# Tuning a minibinder against phosphopantetheine adenylyltransferase

The target is phosphopantetheine adenylyltransferase from Lactobacillales, an enzyme of coenzyme A biosynthesis. The site is an exposed β-strand flanked by helices, with hydrophobic patches beside it and charged residues around the rim.

Target sequence: MTKKIAVFPGSFDPFTNGHLDTVKRASRLFDEVVVAAMTNTSKKPLFSSEEKLALISESTAGLPNVKAMAAPKRLTVEFARSIGAQFMIRGIRNVADFGYEADIATVNHDLDPEIETVFLLADKQYDALSSTIIKEVAAFGGDVHRFVPAPVEAALYAKLGDAHQTK

Starting 83-residue minibinder: MRREEFIAIFKLAEEKAKRNGVDLLQVIVFEPDQREYFEEFKEYFLNRGAEILEEIGDNIVILKHKGKAVLLILEPSEEELSQ

Predicted structure:
């Protein structure tokens, strides 16, 4: 019996409670889940690759079959194949998200038909959650406690310099 | 849902797709409290010309859509698991 490994790719800048929810759900469905932090994005990242891996690892420490890896600059399906994964995980929030994600899944399937995309529908409370919105809220001194795991919350405040959010 | 159950359903869907001359393209998994979304996605596909290849109880449907298979899974609740 082949171990069932799934890859959850993303920028994770930062890793959010929506991402964590997806990882928790995936950890129940697969033997291993690899949270793949993509490198060399075109964005100006808030967190380095090393910081991202640490934050993901801390946030998922209670999930023994989950690990974080930096994904090299290449196609996501090539990375998944290189680590012996058979599945890619995408969180979707609603039917509108699905149309876009379904197109990407079609391309990935054409590139490697042996890697299947599994969509996990996010809990409603994360429907509007995005890393961009979270960074904006934190930059203006807003409370991001409900949006991100505790290690990420602390790291956001440290990066953005607002100590009054210690509560 | 246990890993073994998910993989078994996934393999069943792959076999059903193959027998209908298509690949399994998409798998969507819904939490037990997401039945409304499960039904919404099922209707989304049916309204776009999908055909039902198989239904397994009320919680699993395999569809054929635009030459590919789609698997929708609603995970059982704790009540359904305990009867």
């Amino acid at each position: 019996m082949t171990k069932k490994i799934a890859v959850f790719p993303g920028s994770f800048d930062p890793f959010t409670n929506g991402h964590l929810d997806t990882v928790k759900r995936a950890s129940r469905l697969f033997d291993e889940v690899v949270v793949a932090a993509m490198t060399n994005t075109s964005k100006k990242p808030l967190f380095s690759s090393e910081e991202k891996l640490a934050l993901i690892s801390e946030s998922t420490a209670g999930l023994p079959n989950v690990k974080a890896m930096a994904a090299p600059k290449r196609l996501t399906v090539e990375f998944a194949r290189s680590i012996g994964a058979q599945f890619m995980i995408r969180g979707i929030r609603n039917v509108a998200d699905f149309g876009y994600e379904a197109d990407i899944a079609t391309v990935n399937h054409d590139l490697d038909p042996e890697i299947e995309t599994v969509f996990l529908l996010a809990d409603k409370q994360y429907d509007a959650l995005s890393s961009t919105i979270i960074k904006e809220v934190a930059a203006f001194g807003g409370d991001v406690h409900r949006f991100v795991p505790a290690p990420v919350e602390a790291a956001l405040y440290a990066k953005l310099g607002d100590a009054h959010q210690t509560k | 849902m246990r890993r073994e159950e998910f993989i078994a359903i996934f393999k069943l869907a792959e076999e059903k797709a193959k027998r209908n001359g298509v690949d399994l393209l998409q798998v969507i998994v819904f939490e037990p409290d997401q039945r409304e979304y499960f039904e919404e996605f099922k209707e989304y596909f049916l309204n776009r010309g999908a055909e039902i290849l198989e239904e397994i109880g009320d919680n699993i449907v395999i569809l054929k859509h635009k030459g590919k298979a789609v698997l929708l899974i609603l995970e059982p609740s704790e009540e359904e698991l305990s009867q």

All structures and binding outcomes here are predictions from a modeled interface, not measurements.

The binder's first strand pairs with the target strand at T117, F119 and L121. Its first helix lies against target L29 and F30, and its second against target V95 and F98. Each variant is made from the template, the best design so far. Residues belong to the binder unless assigned to the target.

## 1. V29Y/F41M

If V29Y/F41M is made, the binder is predicted to bind about equally well. On the first strand, Y29 still touches target L29 and L120 but loses backbone hydrogen bonds to target R25 and L121. In the second helix, M41 keeps target V95 and F98 while giving up I92, N94 and L121. The contacts do not explain why these losses cost so little. The template stays.

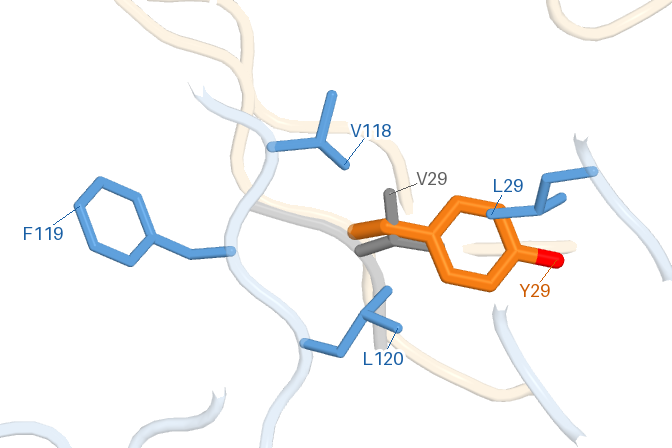
V29Y near target L29, V118, F119 and L120, with the old side chain gray, the new one orange and target residues blue. Each close-up shows one of several predicted models, with close polar atoms joined by dashes; some don't hold up in repeat predictions, and the text doesn't count them.

## 2. I28V/F30Q

Set against the template, I28V/F30Q is predicted to bind far more weakly. Both strand positions keep their partners: target F98 and F119 for residue 28, and target L121 for residue 30. A smaller valine and a polar glutamine may cover this hydrophobic surface poorly, though their effects cannot be separated. Neither is kept.

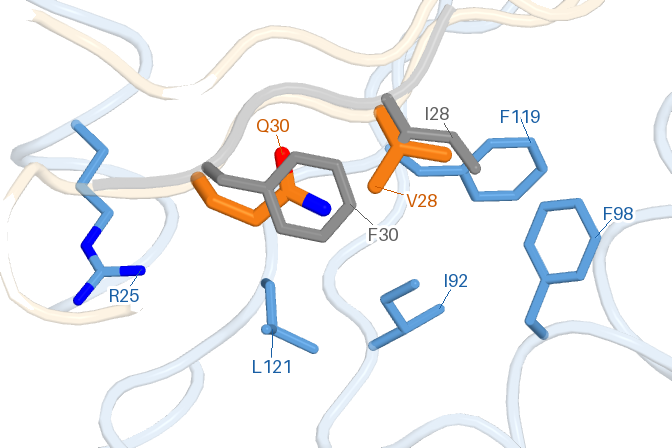
I28V/F30Q near target F98, F119 and L121.

## 3. V27F

For V27F, predicted binding deteriorates sharply, and valine stays. Both side chains touch target V118, but the variant loses the backbone hydrogen bond to target T117, keeping only that to F119. The bulky ring may pry the paired strands apart.

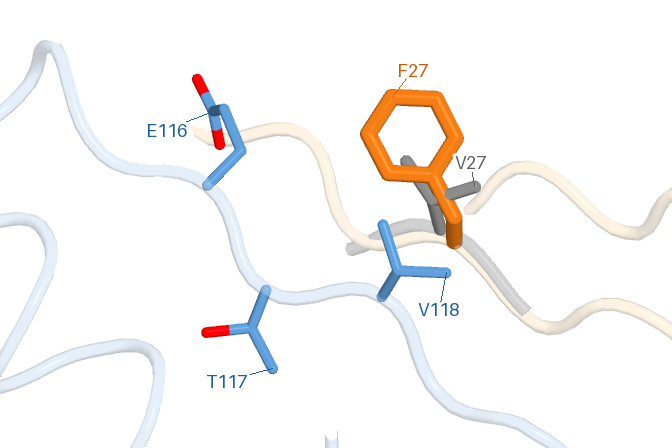
V27F beside target E116, T117 and V118.

## 4. L25A

With L25A, the binder is expected to bind better. This loop residue, just before the first strand, still touches target H109 and now pairs its backbone with target T117. Its neighbors L24 and Q26 gain hydrogen bonds to target H109 and A102, respectively, although V29 loses one to target L121. A smaller side chain probably lets the loop settle closer. This variant becomes the template.

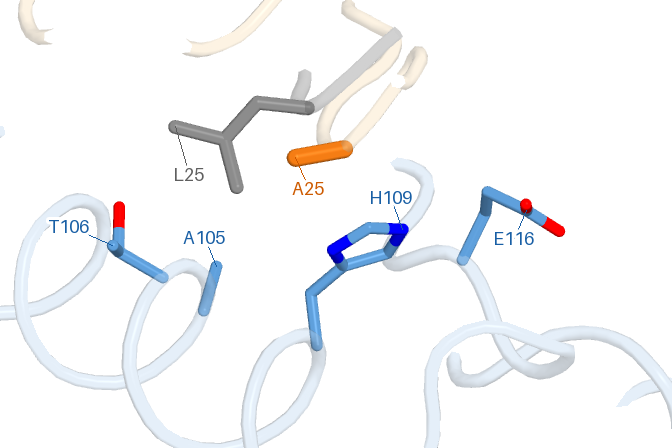
L25A near target A105, T106, H109 and E116.

## 5. F10K/F41R

Compared with the template, F10K/F41R has far weaker predicted binding and is dropped. In the template, first-helix F10 rests on target F87 and E116, while F41 sits among target I92, V95, F98 and L121. The variant cannot be placed reliably, so its contacts are unknown. Burying charges in these largely nonpolar spots is a plausible cause.

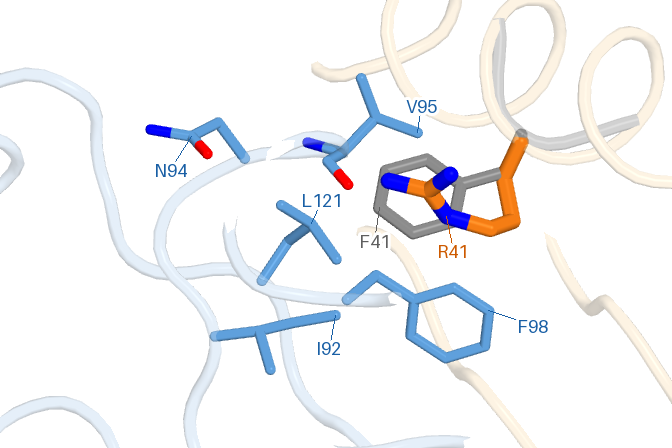
F41R, with the variant laid onto the template's pose, near target I92, V95, F98 and L121.

## 6. Q26V

For Q26V, modeled binding falls steeply. At the start of the strand, glutamine hydrogen-bonds to target T106 and the A102 backbone, and lies against target A102, A105 and F119. Valine touches only target F98 and F119, and both L24 and K68 lose hydrogen bonds to target H109. It seems too short to reach along the target helix, and the template is unchanged.

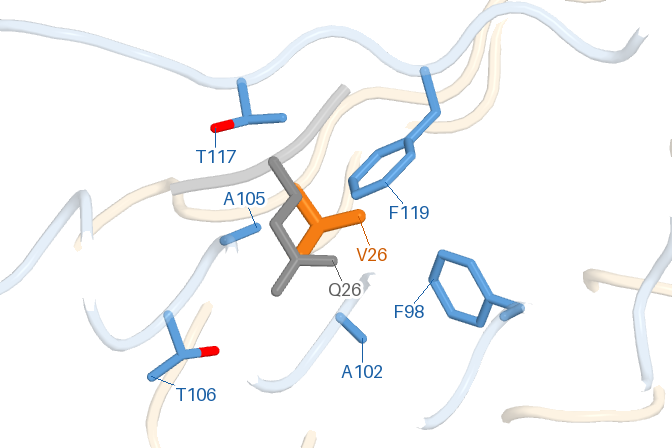
Q26V among target F98, A102, A105, T106 and F119.

## 7. E31L

If E31L is made, the binder is predicted to bind better. In the loop after the strand, glutamate forms salt bridges with target R25 and R28. Leucine gives these up and nestles against target R25 and D123, while V29 regains its backbone bond to target L121. Exposed salt bridges may be worth less here than packing and strand pairing. E31L is carried forward.

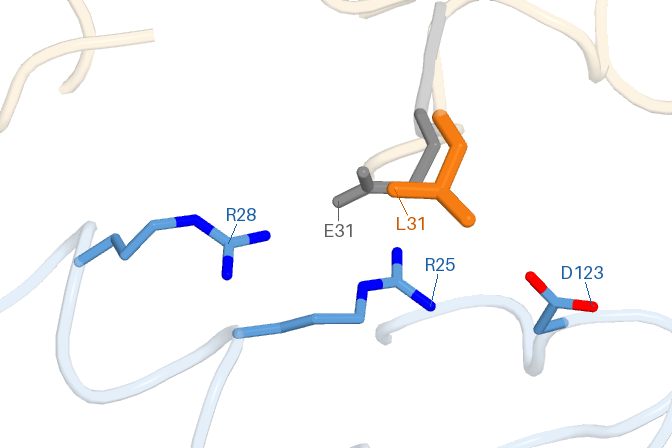
E31L near target R25, R28 and D123.

## 8. F45Y

The F45Y variant and the template are predicted to bind about the same. Either ring in the second helix meets target F98, so the added hydroxyl appears to offer little. Phenylalanine stays.

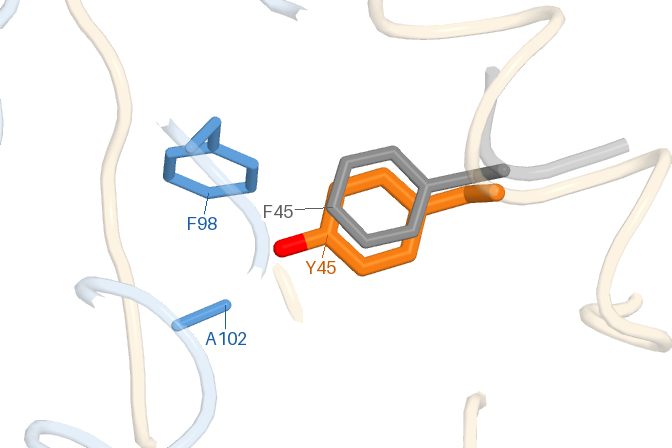
F45Y beside target F98 and A102.

## 9. L24G

For L24G, computed binding is essentially unchanged. This loop position loses its backbone hydrogen bond to target H109 and only grazes target H109 and E116. A new bond from the A25 backbone to target E116 may compensate. The mutation is not adopted.

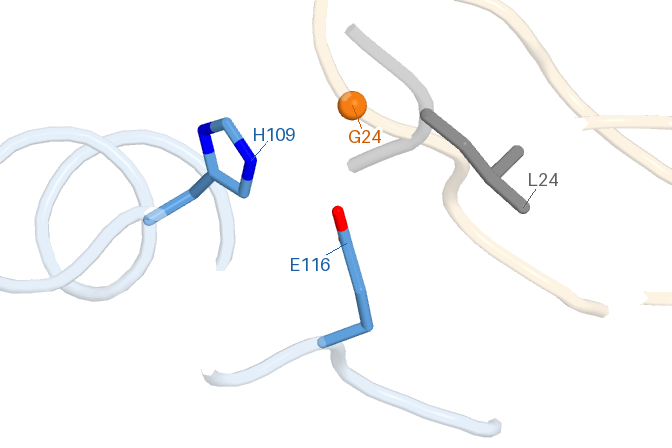
L24G near target H109 and E116.

## 10. R3L/F6H/K68R

With R3L/F6H/K68R, the binder is expected to bind far worse. In the first helix, L3 loses arginine's hydrogen bonding to the target backbone and its contact with target D31. H6 keeps target L29 but loses F30 and V118. On the fourth strand, R68 retains the salt bridge to target D110 but no longer engages T106 or H109. Any of these losses could matter, and all three mutations are discarded.

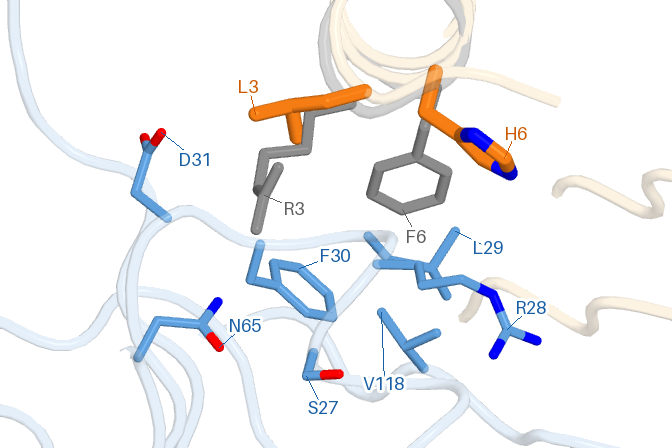
R3L/F6H near target S27, L29, F30, D31 and V118.

## 11. R2P/R3P/E40K

Against the template, R2P/R3P/E40K is predicted to bind much more weakly. Residue 2 only brushes target R28 either way. P3 loses arginine's hydrogen bonding and its contact with target D31, while K40 in the second helix largely leaves target V95. A25 also loses its pairing with target T117. Replacing R3 is again a suspect, though it is not isolated. The template stands.

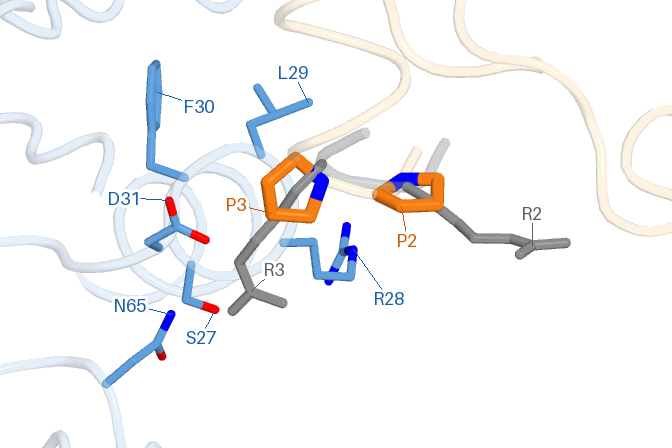
R2P/R3P near target S27, R28, L29, F30 and D31.

## 12. F41L

For F41L, predicted binding deteriorates, so phenylalanine stays. Leucine holds target V95 and F98 but misses I92, N94 and L121, suggesting that the ring fills this patch better. However, methionine loses the same contacts in variant 1 without an evident penalty. Its flexibility or the accompanying V29Y might account for the difference.

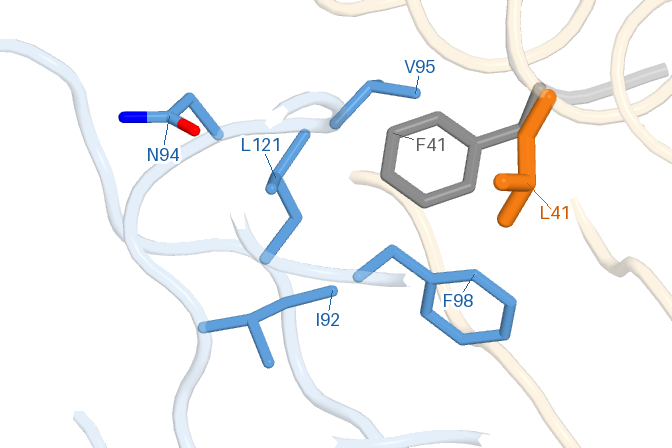
F41L among target I92, N94, V95, F98 and L121.

## 13. I7D/F41E

If I7D/F41E is made, the binder is predicted to bind far worse. Residue 7, in the first helix, still touches target K4. E41 retains only target F98, and nearby Y44 shifts from target V95 and F98 to G99. A carboxylate probably suits this hydrophobic patch poorly, although aspartate could also destabilize the first helix. Neither is kept.

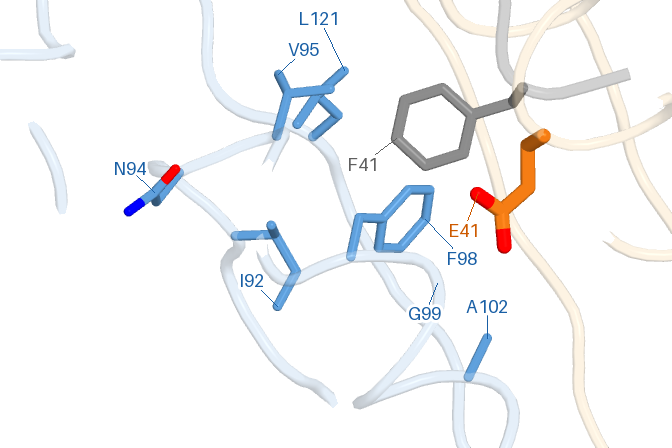
F41E near target I92, V95, F98, G99 and L121.

## 14. I7V

I7V and the template come out about level in predicted binding. The shorter valine scarcely reaches target K4, suggesting that isoleucine's contact there contributes little. The template keeps I7.

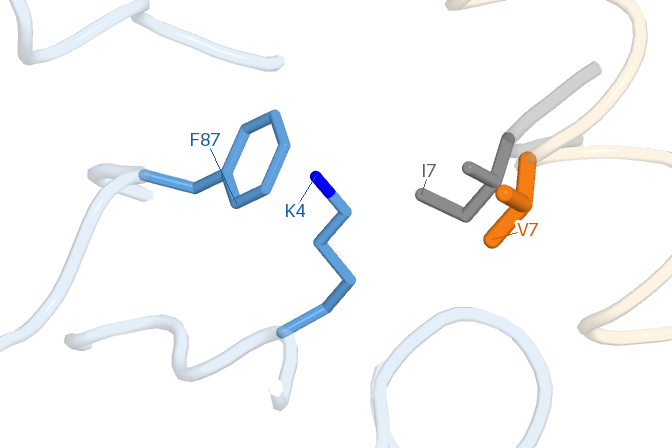
I7V near target K4 and F87.

## 15. E14R/D23K/F30M

For E14R/D23K/F30M, modeled binding improves. In the first helix, R14 replaces a like-charge encounter with target E116 by salt bridges to target E114 and E116. Loop residue 23 leaves target H109 to touch P113 and form a salt bridge with E114. M30 preserves the contact with target L121. Complementing the acidic patch is the likeliest explanation, but no mutation is tested alone. All three enter the template.

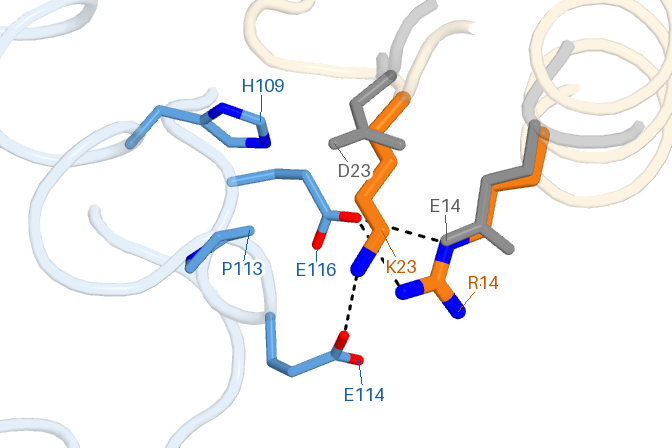
E14R/D23K near target H109, P113, E114 and E116.

## 16. F10V/Q26M

With F10V/Q26M, the binder is expected to bind better. V10 only skims target F87 and E116, where phenylalanine rests against both. M26 gives up glutamine's hydrogen bonds but keeps target A102, A105 and F119. Alongside Q26V, this suggests that reach matters more than polarity at position 26, although the gain belongs to the pair. Both are carried forward.

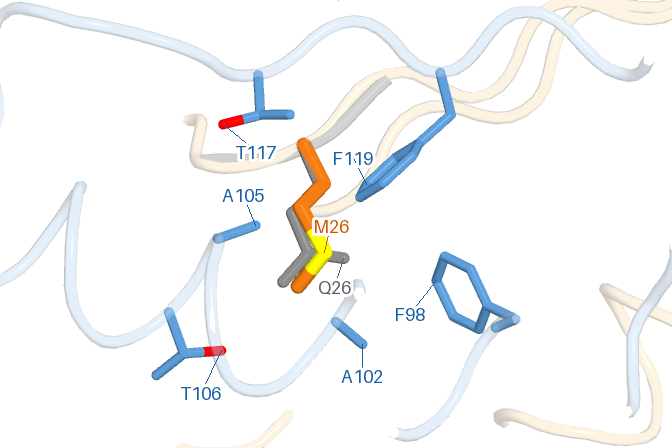
Q26M among target F98, A102, A105, T106 and F119.

## What this target wants from a binder

The best design is variant 16, carrying F10V/E14R/D23K/L25A/Q26M/F30M/E31L, and it is predicted to bind far better than the starting design.

Final sequence: MRREEFIAIVKLAREKAKRNGVKLAMVIVMLPDQREYFEEFKEYFLNRGAEILEEIGDNIVILKHKGKAVLLILEPSEEELSQ

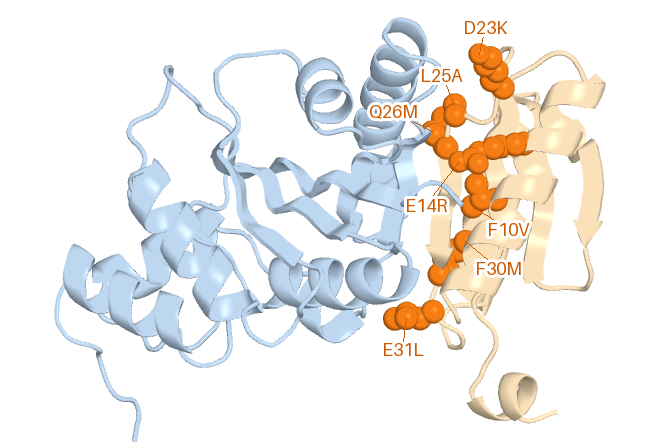
The final complex, with the target pale blue, the binder pale orange and side chains that differ from the start as orange spheres.

The predictions favor backbone pairing from binder residues 25, 27 and 29 to target T117, F119 and L121, with a small alanine at 25 and a compact valine at 27. Around this core, they favor a long side chain at 26 and hydrophobic ones at 28, 30 and 31. Phenylalanine suits position 41, covering target F98 together with the aromatic residues at 44 and 45.

At the rim, the best design places positive charges at 14 and 23, facing target E116 and E114. It also retains R3 and F6 against target L29 and F30, and K68 against target H109 and D110. The evidence for all five comes from combined mutations. Positions 7, 24 and 45 tolerate the single substitutions tried.

The predictions argue against a bulky ring at 27, a short branched residue at 26 and leucine at 41. Less directly, they discourage charge at 41 and thinning the hydrophobic cover at 28 and 30.